# Reading an antibody interface on a NIPSNAP family protein

The target is a NIPSNAP family protein from Actinomycetes; the sequence may be one domain of it. The binder is an antibody Fv made of two chains, VH and VL. Each chain is numbered sequentially from its first residue. Structures and outcomes alike are computed: models generate each interface, scoring it predicts the effect on binding, and nothing here is measured.

Target sequence: MSAPDTHPPQLELRRYHAVSGRYEALLDRFEQHTLGLFTRHHMTSLGYWTPENEPDVLVYLLRHDGDPTENWAAFQDDPEWQRVKELTTADGPLTVSIESTFLRETRLNESLPA

Starting design: VH: EVKLLESGPGLVQPSQTLSLTCTVSGFSLTSHAVSWVRQPPGKGLEWIAAIYPVGGTYYNSALKSRLSINRDTSKSQVFLKMNSLQTEDTAIYFCTRNEGGHTPAYWGPGTMVTVSS VL: DIQMTQSPPSLSASLGDKVTITCQASQDVDNDLAWYQQKPGKAPRQLIRYASRLNLGTPSRFSGSGSGRDFSFSISNVASEDIASYYCLQSLASFTFGAGTKLEIK

Backbone model:
Amino acid sequence: MSAPDTHPPQLELRRYHAVSGRYEALLDRFEQHTLGLFTRHHMTSLGYWTPENEPDVLVYLLRHDGDPTENWAAFQDDPEWQRVKELTTADGPLTVSIESTFLRETRLNESLPA
Amino acid sequence: EVKLLESGPGLVQPSQTLSLTCTVSGFSLTSHAVSWVRQPPGKGLEWIAAIYPVGGTYYNSALKSRLSINRDTSKSQVFLKMNSLQTEDTAIYFCTRNEGGHTPAYWGPGTMVTVSS
Amino acid sequence: DIQMTQSPPSLSASLGDKVTITCQASQDVDNDLAWYQQKPGKAPRQLIRYASRLNLGTPSRFSGSGSGRDFSFSISNVASEDIASYYCLQSLASFTFGAGTKLEIK
């Protein structure tokens, strides 16, 4: 597998499957805390969606400036993030699963209409 | 000082119901989650169940049909019941308090439960 | 359910060695992973939380690393008091312990 950091900024597609009944709490955590923490740690949000037929799933796309491994490590070591994670899961988990896929651009992006 | 102390019957027969009590001090059951973890002799650790501050309960999926976790917050006690005991349920049963990372951080000394005819 | 595959099941080390134990999760668990030490006849003691953060009182010769699915735990400069069994625990969704690693000093 090639090293992801030998190229310009990398894209990461993420899927969070919320615990039933806790989807809104997950969105609240993102809105109140996670979005700002991503920016602090060199991760730019490109969009947030929920699949039409999966109402408890949050899908989002991040662009990493720099090494994603280092960005995530810094994010996870951030004391504010640790406090937020503790508070928002004090009465149980918010997520059932997390999926992550790193993406490489294709030449098709150059063919898109302006 | 945070303390947890397990109490239980010691020896039980197959098919009976196990009842365990964890008595806690130094914290409120409405502020920290409490879990049960067991360890068969010579074997590894197995998480069983947890009860969270507002009363939500969670169970090991393999054992869920036989388990019930409850509490009495005014007496600082957590209760575990396990139905239809089998010899494989022989283990030391630990009561734990979750902490940073919401993982068992404070542990009681454990109570041995032997399931034997 | 999330399975944790811990390796090796046992190992022998000389005093002063560095040893490494691994855990692999069947799915992404973020950094919601802890490491425990259990000496014979005692309750487990949590050494590390969030994959790499040492608990207060954990000697600095212990370390952890990893995120997602692959995690490592290391003891540098192994001492006789490190004879114990070691377990990882994932806490992303419910809780799953690894099967454990028994460390002996030869």
């Amino acid at each position: 597998m090639s090293a992801p950091d030998t190229h310009p900024p990398q894209l990461e597609l993420r899927r969070y499957h919320a615990v039933s009944g806790r989807y809104e709490a997950l969105l609240d955590r993102f809105e109140q805390h996670t979005l700002g923490l991503f920016t602090r740690h060199h991760m730019t949000s490109l969009g947030y969606w929920t699949p039409e037929n999966e109402p408890d799933v949050l899908v989002y796309l991040l662009r990493h400036d720099g090494d994603p491994t280092e960005n995530w490590a810094a994010f996870q070591d951030d004391p504010e993030w640790q406090r937020v994670k503790e508070l928002t899961t004090a009465d149980g988990p918010l997520t059932v699963s997390i999926e992550s896929t790193f993406l490489r651009e294709t030449r098709l992006n150059e063919s898109l209409p302006a | 000082e945070v303390k947890l102390l397990e109490s239980g019957p010691g020896l039980v027969q197959p098919s009976q119901t196990l009842s365990l009590t964890c008595t806690v001090s130094g914290f409120s059951l409405t502020s920290h989650a409490v879990s049960w973890v067991r360890q068969p002799p010579g074997k590894g650790l197995e998480w069983i169940a947890a009860i969270y501050p507002v009363g939500g309960t969670y169970y090991n999926s393999a054992l869920k049909s036989r388990l019930s976790i409850n509490r009495d917050t005014s007496k600082s006690q957590v209760f575990l019941k396990m139905n239809s005991l089998q010899t494989e349920d022989t283990a030391i049963y630990f009561c734990t308090r979750n902490e940073g990372g919401h993982t068992p951080a404070y542990w009681g000394p454990g109570t041995m439960v032997t399931v034997s005819s | 359910d999330i399975q944790m595959t811990q390796s090796p099941p046992s190992l022998s080390a000389s005093l002063g060695d560095k040893v490494t134990i691994t855990c692999q999760a069947s799915q992404d668990v973020d950094n919601d992973l802890a490491w425990y030490q259990q000496k014979p006849g005692k309750a487990p003691r949590q050494l590390i939380r969030y994959a790499s953060r040492l608990n207060l009182g954990t000697p600095s010769r212990f370390s952890g690393s990893g995120s997602g699915r692959d995690f490592s735990f290391s003891i540098s400069n192994v001492a006789s008091e490190d004879i114990a069994s070691y377990y990882c625990l994932q806490s992303l969704a419910s809780f799953t312990f690894g099967a454990g690693t028994k460390l002996e000093i030869k």

In the starting model, the two chains divide the site. VH covers a target loop and the helix end before it: Y52, V54 and Y58 in CDR-H2 lie against D91, G92 and P93, while G101 and H102 in CDR-H3 reach E86, T89 and A90. VL takes the other side. In CDR-L1, D30, N31 and D32 engage K85, with D30 and N31 also meeting Q76. D28, D30 and L92 rest on I98, a strand residue, and A93 rests on V96. The site therefore mixes charged helix residues, a small loop and a greasy strand edge.

Each candidate below makes one swap in the running best, which at first is the starting design.

## VL L92R

Problem: VL L92, in CDR-L3, makes nonpolar contact with target I98. What happens when a long, positively charged side chain replaces it?

Solution: The candidate is predicted to bind more weakly, so the running best stays. R92 still touches I98 and gains hydrogen bonds, from its side chain to target Y16 and from its backbone to T95. It also sits near target R14 and R29, and repulsion between like charges probably outweighs those gains. Elsewhere, VL D30 loses its salt bridge with K85.

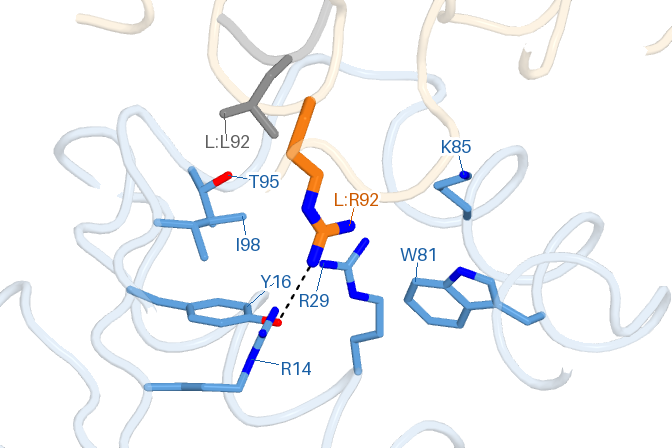
VL L92R with target residues R14, Y16, R29 and I98 among those drawn; the old side chain is gray, the new one orange and the target blue. Here and below, any dashes link polar atoms that lie close in one sampled model; the text follows the consensus of the predictions, so the two can differ.

## VL L92Y

Problem: The same leucine, still resting on target I98, is now swapped for tyrosine, which is large and aromatic but uncharged. Does removing the charge problem make the swap acceptable?

Solution: No: weaker binding is predicted again, and the running best is unchanged. Y92 does keep contact with I98, but VL D28 loses its own contact there and VH V54 loses its backbone hydrogen bond to target D91. Tyrosine's bulk may suit this spot less well than leucine, though the contacts do not prove it.

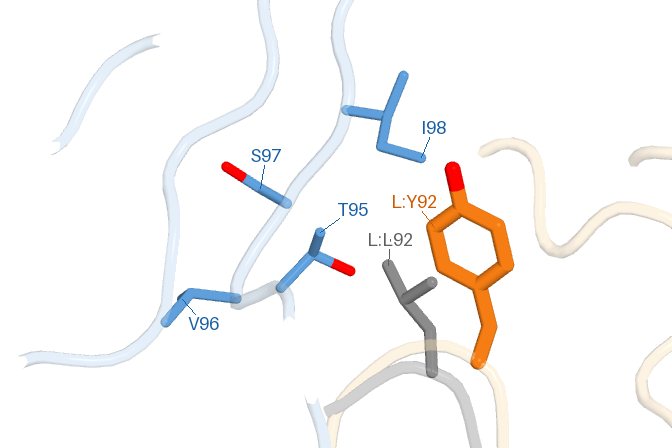
VL L92Y beside target residues T95, V96, S97 and I98.

## VL D30E

Problem: VL D30, in CDR-L1, has a hydrogen bond to target Q76, a salt bridge with K85 and contact with I98. Glutamate has the same charge on a longer side chain. Does the extra length matter?

Solution: Hardly. Predicted binding is about the same, and the running best is not replaced. E30 keeps the salt bridge with K85 and the contact with I98. Its bond to Q76 disappears, while neighboring VL N31 gains one to the Q76 backbone. Keeping the negative charge opposite K85 is the likely reason so little changes.

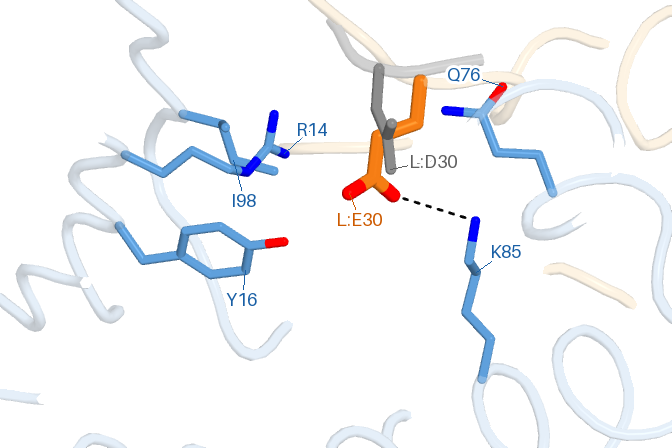
VL D30E with target residues Q76, K85 and I98 among those shown.

## VH G101K

Problem: VH G101, in CDR-H3, has no side chain and contributes a backbone hydrogen bond to target E86. Can this position carry a lysine?

Solution: It can, without evident benefit: the candidate is predicted to bind about as tightly as the running best, which stays. K101 retains the backbone bond to E86 and lies against target K85, while VH H102 adds a hydrogen bond to the T89 backbone. The preserved backbone bond may help explain the tolerance.

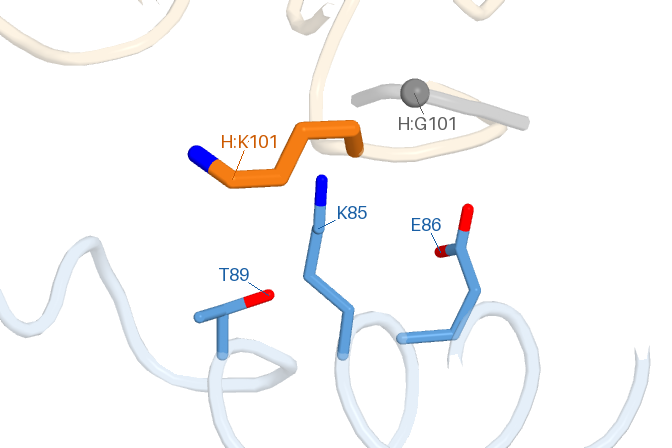
VH G101K near target residues K85, E86 and T89.

## VL L92S

Problem: Back at VL L92 and its contact with target I98, the replacement is now serine, small and polar. Can the position do without a greasy side chain?

Solution: This candidate, too, is predicted to bind more weakly, and the running best holds. S92 forms a backbone hydrogen bond to target T95 but no longer touches I98, and VL D28 loses I98 as well. The loss of nonpolar contact is a plausible cause.

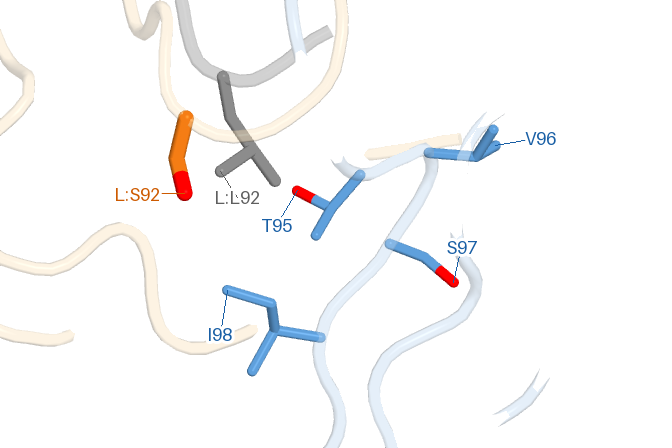
VL L92S with target residues T95, V96, S97 and I98.

## VH H102D

Problem: VH H102, in CDR-H3, is busy: its side chain hydrogen-bonds to E86, the E86 backbone and T89 on the target, and it also lies against A90. What if it becomes a shorter, negatively charged aspartate?

Solution: Binding is predicted to be weaker, and the swap is not carried forward. D102 has no lasting contact with the target, and VL D30 loses its salt bridge with K85. Placing a negative charge near the negative E86 is probably unfavorable, on top of the lost histidine contacts.

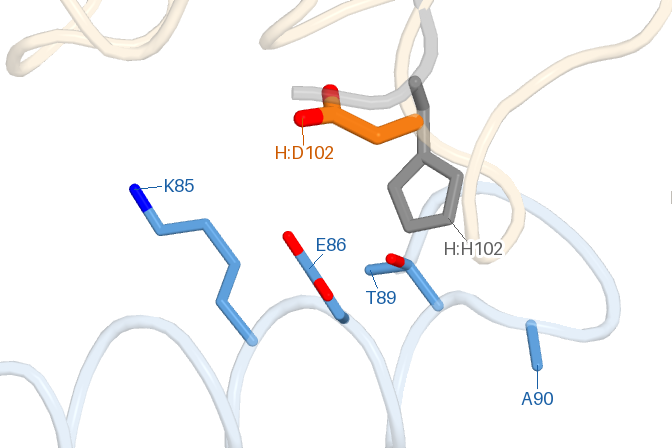
VH H102D with target residues K85, E86, T89 and A90.

## VL D32Q

Problem: VL D32, in CDR-L1, forms a salt bridge with target K85. Glutamine is polar but uncharged. Is polarity enough here?

Solution: Apparently not. The candidate is predicted to bind far more weakly, and the running best remains. The modelling does not settle on a trustworthy placement for this complex, so there are no new contacts to compare. Losing the negative charge opposite K85 is the likeliest explanation, but it stays an inference.

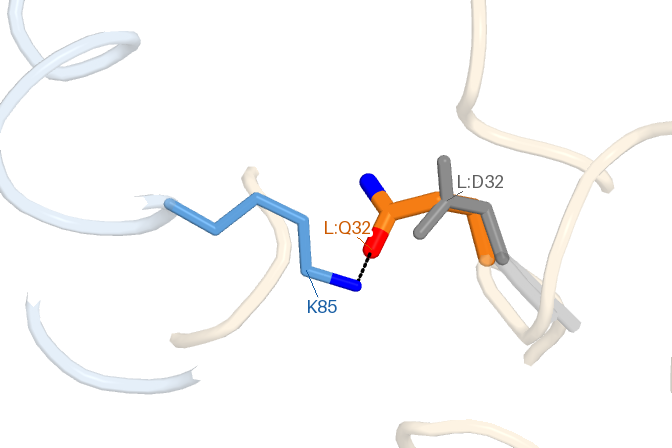
VL D32Q and target residue K85.

## VH P53F

Problem: VH P53, in CDR-H2, only grazes target A90 and D91. Would a large aromatic side chain make more of this spot?

Solution: It makes more contact but no clear gain: predicted binding is about the same, so the running best stays. F53 rests on both A90 and D91. The added surface evidently brings little net benefit, and the contacts do not show why.

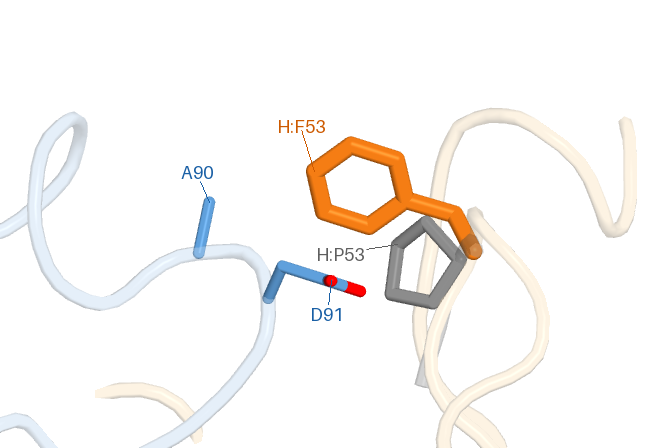
VH P53F against target residues A90 and D91.

## VH G101R

Problem: VH G101, with its backbone hydrogen bond to target E86, is tried with arginine. This side chain is positively charged, as lysine is, but bulkier. Does it behave like lysine?

Solution: Not in the prediction, which has this candidate binding more weakly; the running best is kept. R101 touches K85 and E86, but the backbone bond to E86 is gone and the new charge lies close to the positive K85. That repulsion, together with the lost bond, may account for the difference from lysine.

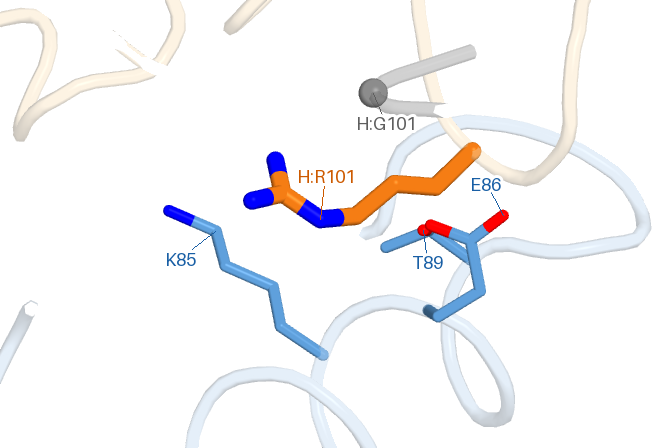
VH G101R with target residues K85, E86 and T89, the old binder laid onto the new model.

## VH G100V

Problem: VH G100, next to G101 in CDR-H3, comes only marginally near target E86. Does a small nonpolar side chain change anything?

Solution: Little changes. The candidate is predicted to bind about equally well, leaving the running best in place. V100 makes the same marginal approach to E86, which fits a position with little role in the interface.

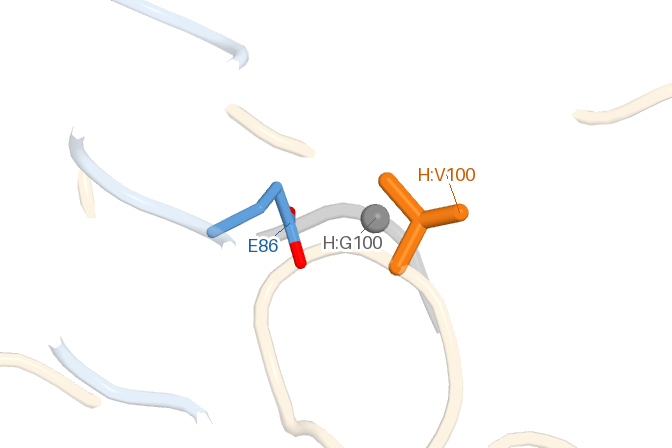
VH G100V near target residue E86.

## VH Y58K

Problem: VH Y58, in CDR-H2, lies against target G92 and P93. What does a flexible, charged lysine do in its place?

Solution: It is predicted to bind with about the same strength, and the running best stays. K58 finds no lasting partner on the target, and VH H102 loses its contact with T89. Tyrosine's contacts here seem to contribute little on balance.

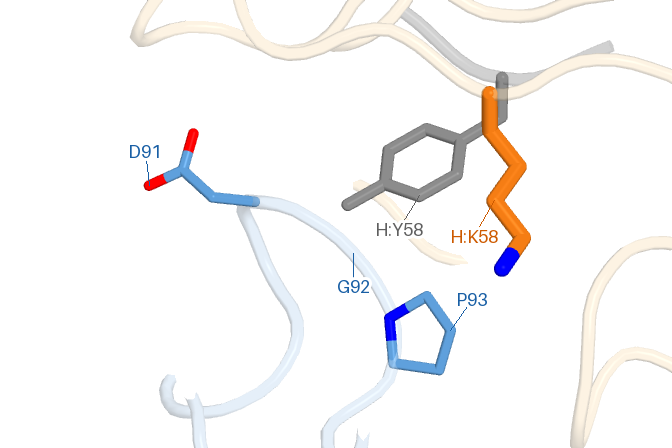
VH Y58K with target residues D91, G92 and P93.

## VH V54K

Problem: VH V54, in CDR-H2, touches target D91 and forms a backbone hydrogen bond to it. Valine's side chain has no charge to offer this acidic residue. What does lysine add?

Solution: The candidate is predicted to bind more tightly and becomes the running best. K54 keeps the contact and the backbone bond, and adds a salt bridge with D91. Pairing opposite charges is the likely source of the gain, even though VH H102 no longer touches T89.

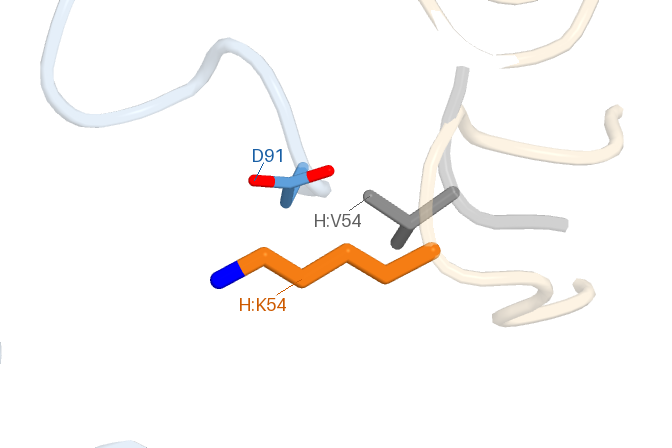
VH V54K facing target residue D91.

## VL D32E

Problem: With VH K54 now in the running best, VL D32 still touches target K85 and forms a salt bridge with it. Can glutamate, longer but equally charged, take over?

Solution: Weaker binding is predicted, so aspartate stays. E32 shows the same contact and the same salt bridge, so the listed contacts do not explain the drop. The extra length may be poorly accommodated; charge alone does not seem to be enough.

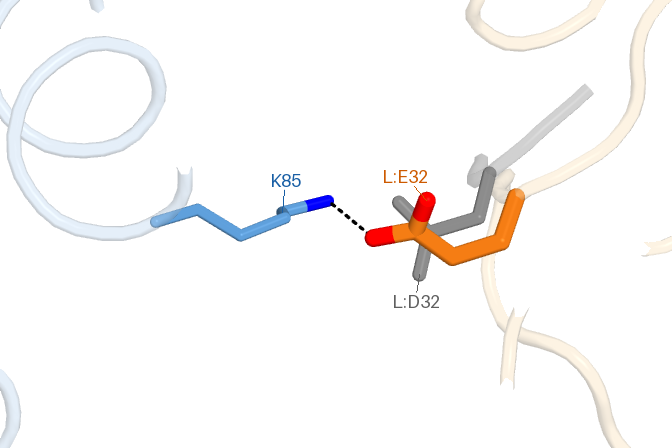
VL D32E and target residue K85.

## VL N31Y

Problem: VL N31, in CDR-L1, hydrogen-bonds to target K85 and to the Q76 backbone, and rests on Q76. Could a broad aromatic side chain do as well?

Solution: About as well, by prediction, and the running best is not replaced. Y31 covers Q76 and K85 and hydrogen-bonds to target W81. VH G101 and H102 gain hydrogen bonds to E86, while VL D32 loses some contact with K85. New contacts probably offset lost ones.

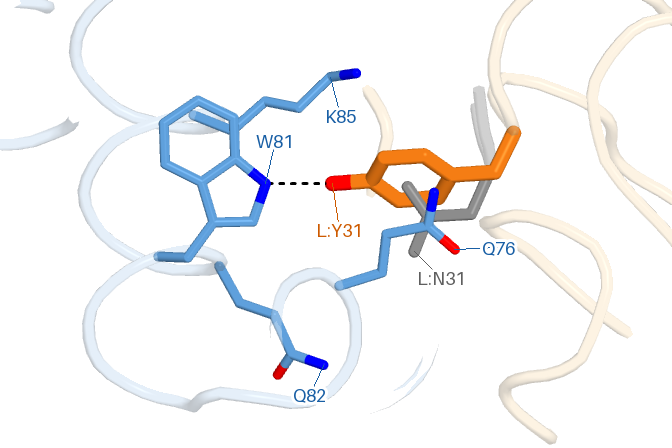
VL N31Y with target residues Q76, W81, Q82 and K85.

## VH Y58L

Problem: VH Y58 again lies against target G92 and P93. Leucine is smaller, and nonpolar throughout. Is anything gained by trimming the aromatic ring?

Solution: Yes, in the prediction: this candidate binds more tightly and becomes the running best, now with both K54 and L58. L58 touches only P93, but VH G101 and H102 gain hydrogen bonds to E86. A compact nonpolar side chain probably suits P93, perhaps while favoring those bonds.

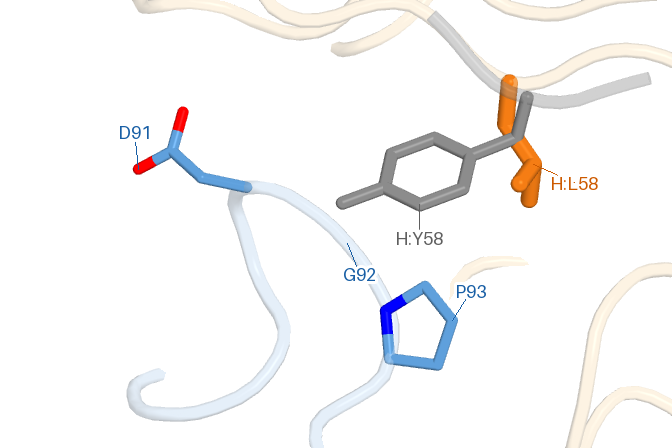
VH Y58L with target residues D91, G92 and P93.

## VH L58F

Problem: VH L58 now rests on target P93. Phenylalanine is also nonpolar, but larger and aromatic. Does more surface help?

Solution: The candidate is predicted to bind more weakly, and leucine stays. F58 reaches both G92 and P93, yet the hydrogen bonds from VH G101 and H102 to E86 disappear, leaving H102 with one to T89. The larger ring may be harder to accommodate alongside those bonds.

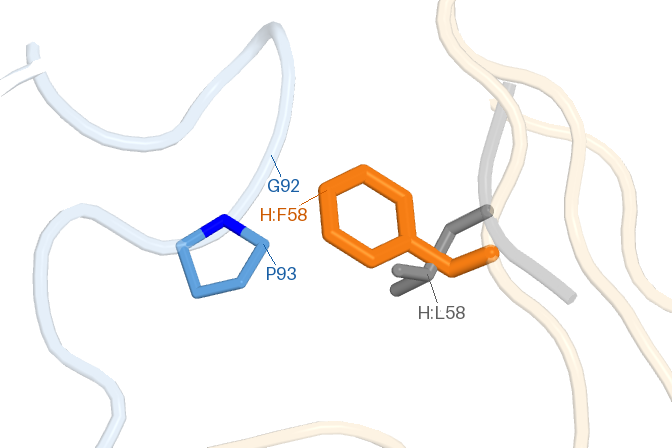
VH L58F with target residues G92 and P93.

## The overall best

The best design is the start with two VH swaps, V54K and Y58L. Together they are predicted to make it bind far more tightly than the starting design.

Final design: VH: EVKLLESGPGLVQPSQTLSLTCTVSGFSLTSHAVSWVRQPPGKGLEWIAAIYPKGGTLYNSALKSRLSINRDTSKSQVFLKMNSLQTEDTAIYFCTRNEGGHTPAYWGPGTMVTVSS VL: DIQMTQSPPSLSASLGDKVTITCQASQDVDNDLAWYQQKPGKAPRQLIRYASRLNLGTPSRFSGSGSGRDFSFSISNVASEDIASYYCLQSLASFTFGAGTKLEIK

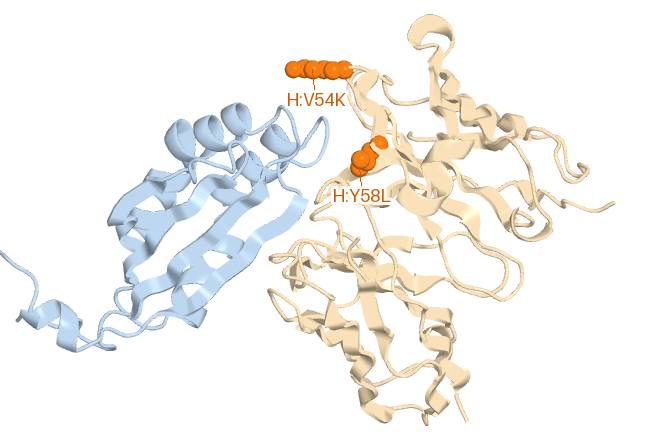
The whole final complex, with the target pale blue, the binder pale orange and the side chains that differ from the start as orange spheres.

## What this target wants from a binder

The predictions favor a negative charge from CDR-L1 opposite target K85. At VL 32 aspartate is preferred: glutamine fares far worse, and glutamate also loses ground. VL 30 accepts either acid.

Beside I98, VL 92 favors leucine over arginine, tyrosine and serine. A compact nonpolar side chain seems best, and positive charge near R14 and R29 is a risk.

Near E86, VH H102 is worth keeping, and an acid there is best avoided. VH 101 tolerates lysine but not arginine, so a positive charge close to K85 needs care.

Facing D91, VH 54 favors lysine. Its salt bridge appears when the swap is introduced but is not among the final model's contacts, so the charge explanation remains tentative. At VH 58, by P93, leucine is favored over tyrosine and phenylalanine; lysine merely matches tyrosine.

Finally, more contact is not always better. VH P53F and L58F both touch more of the target, and neither is predicted to improve binding.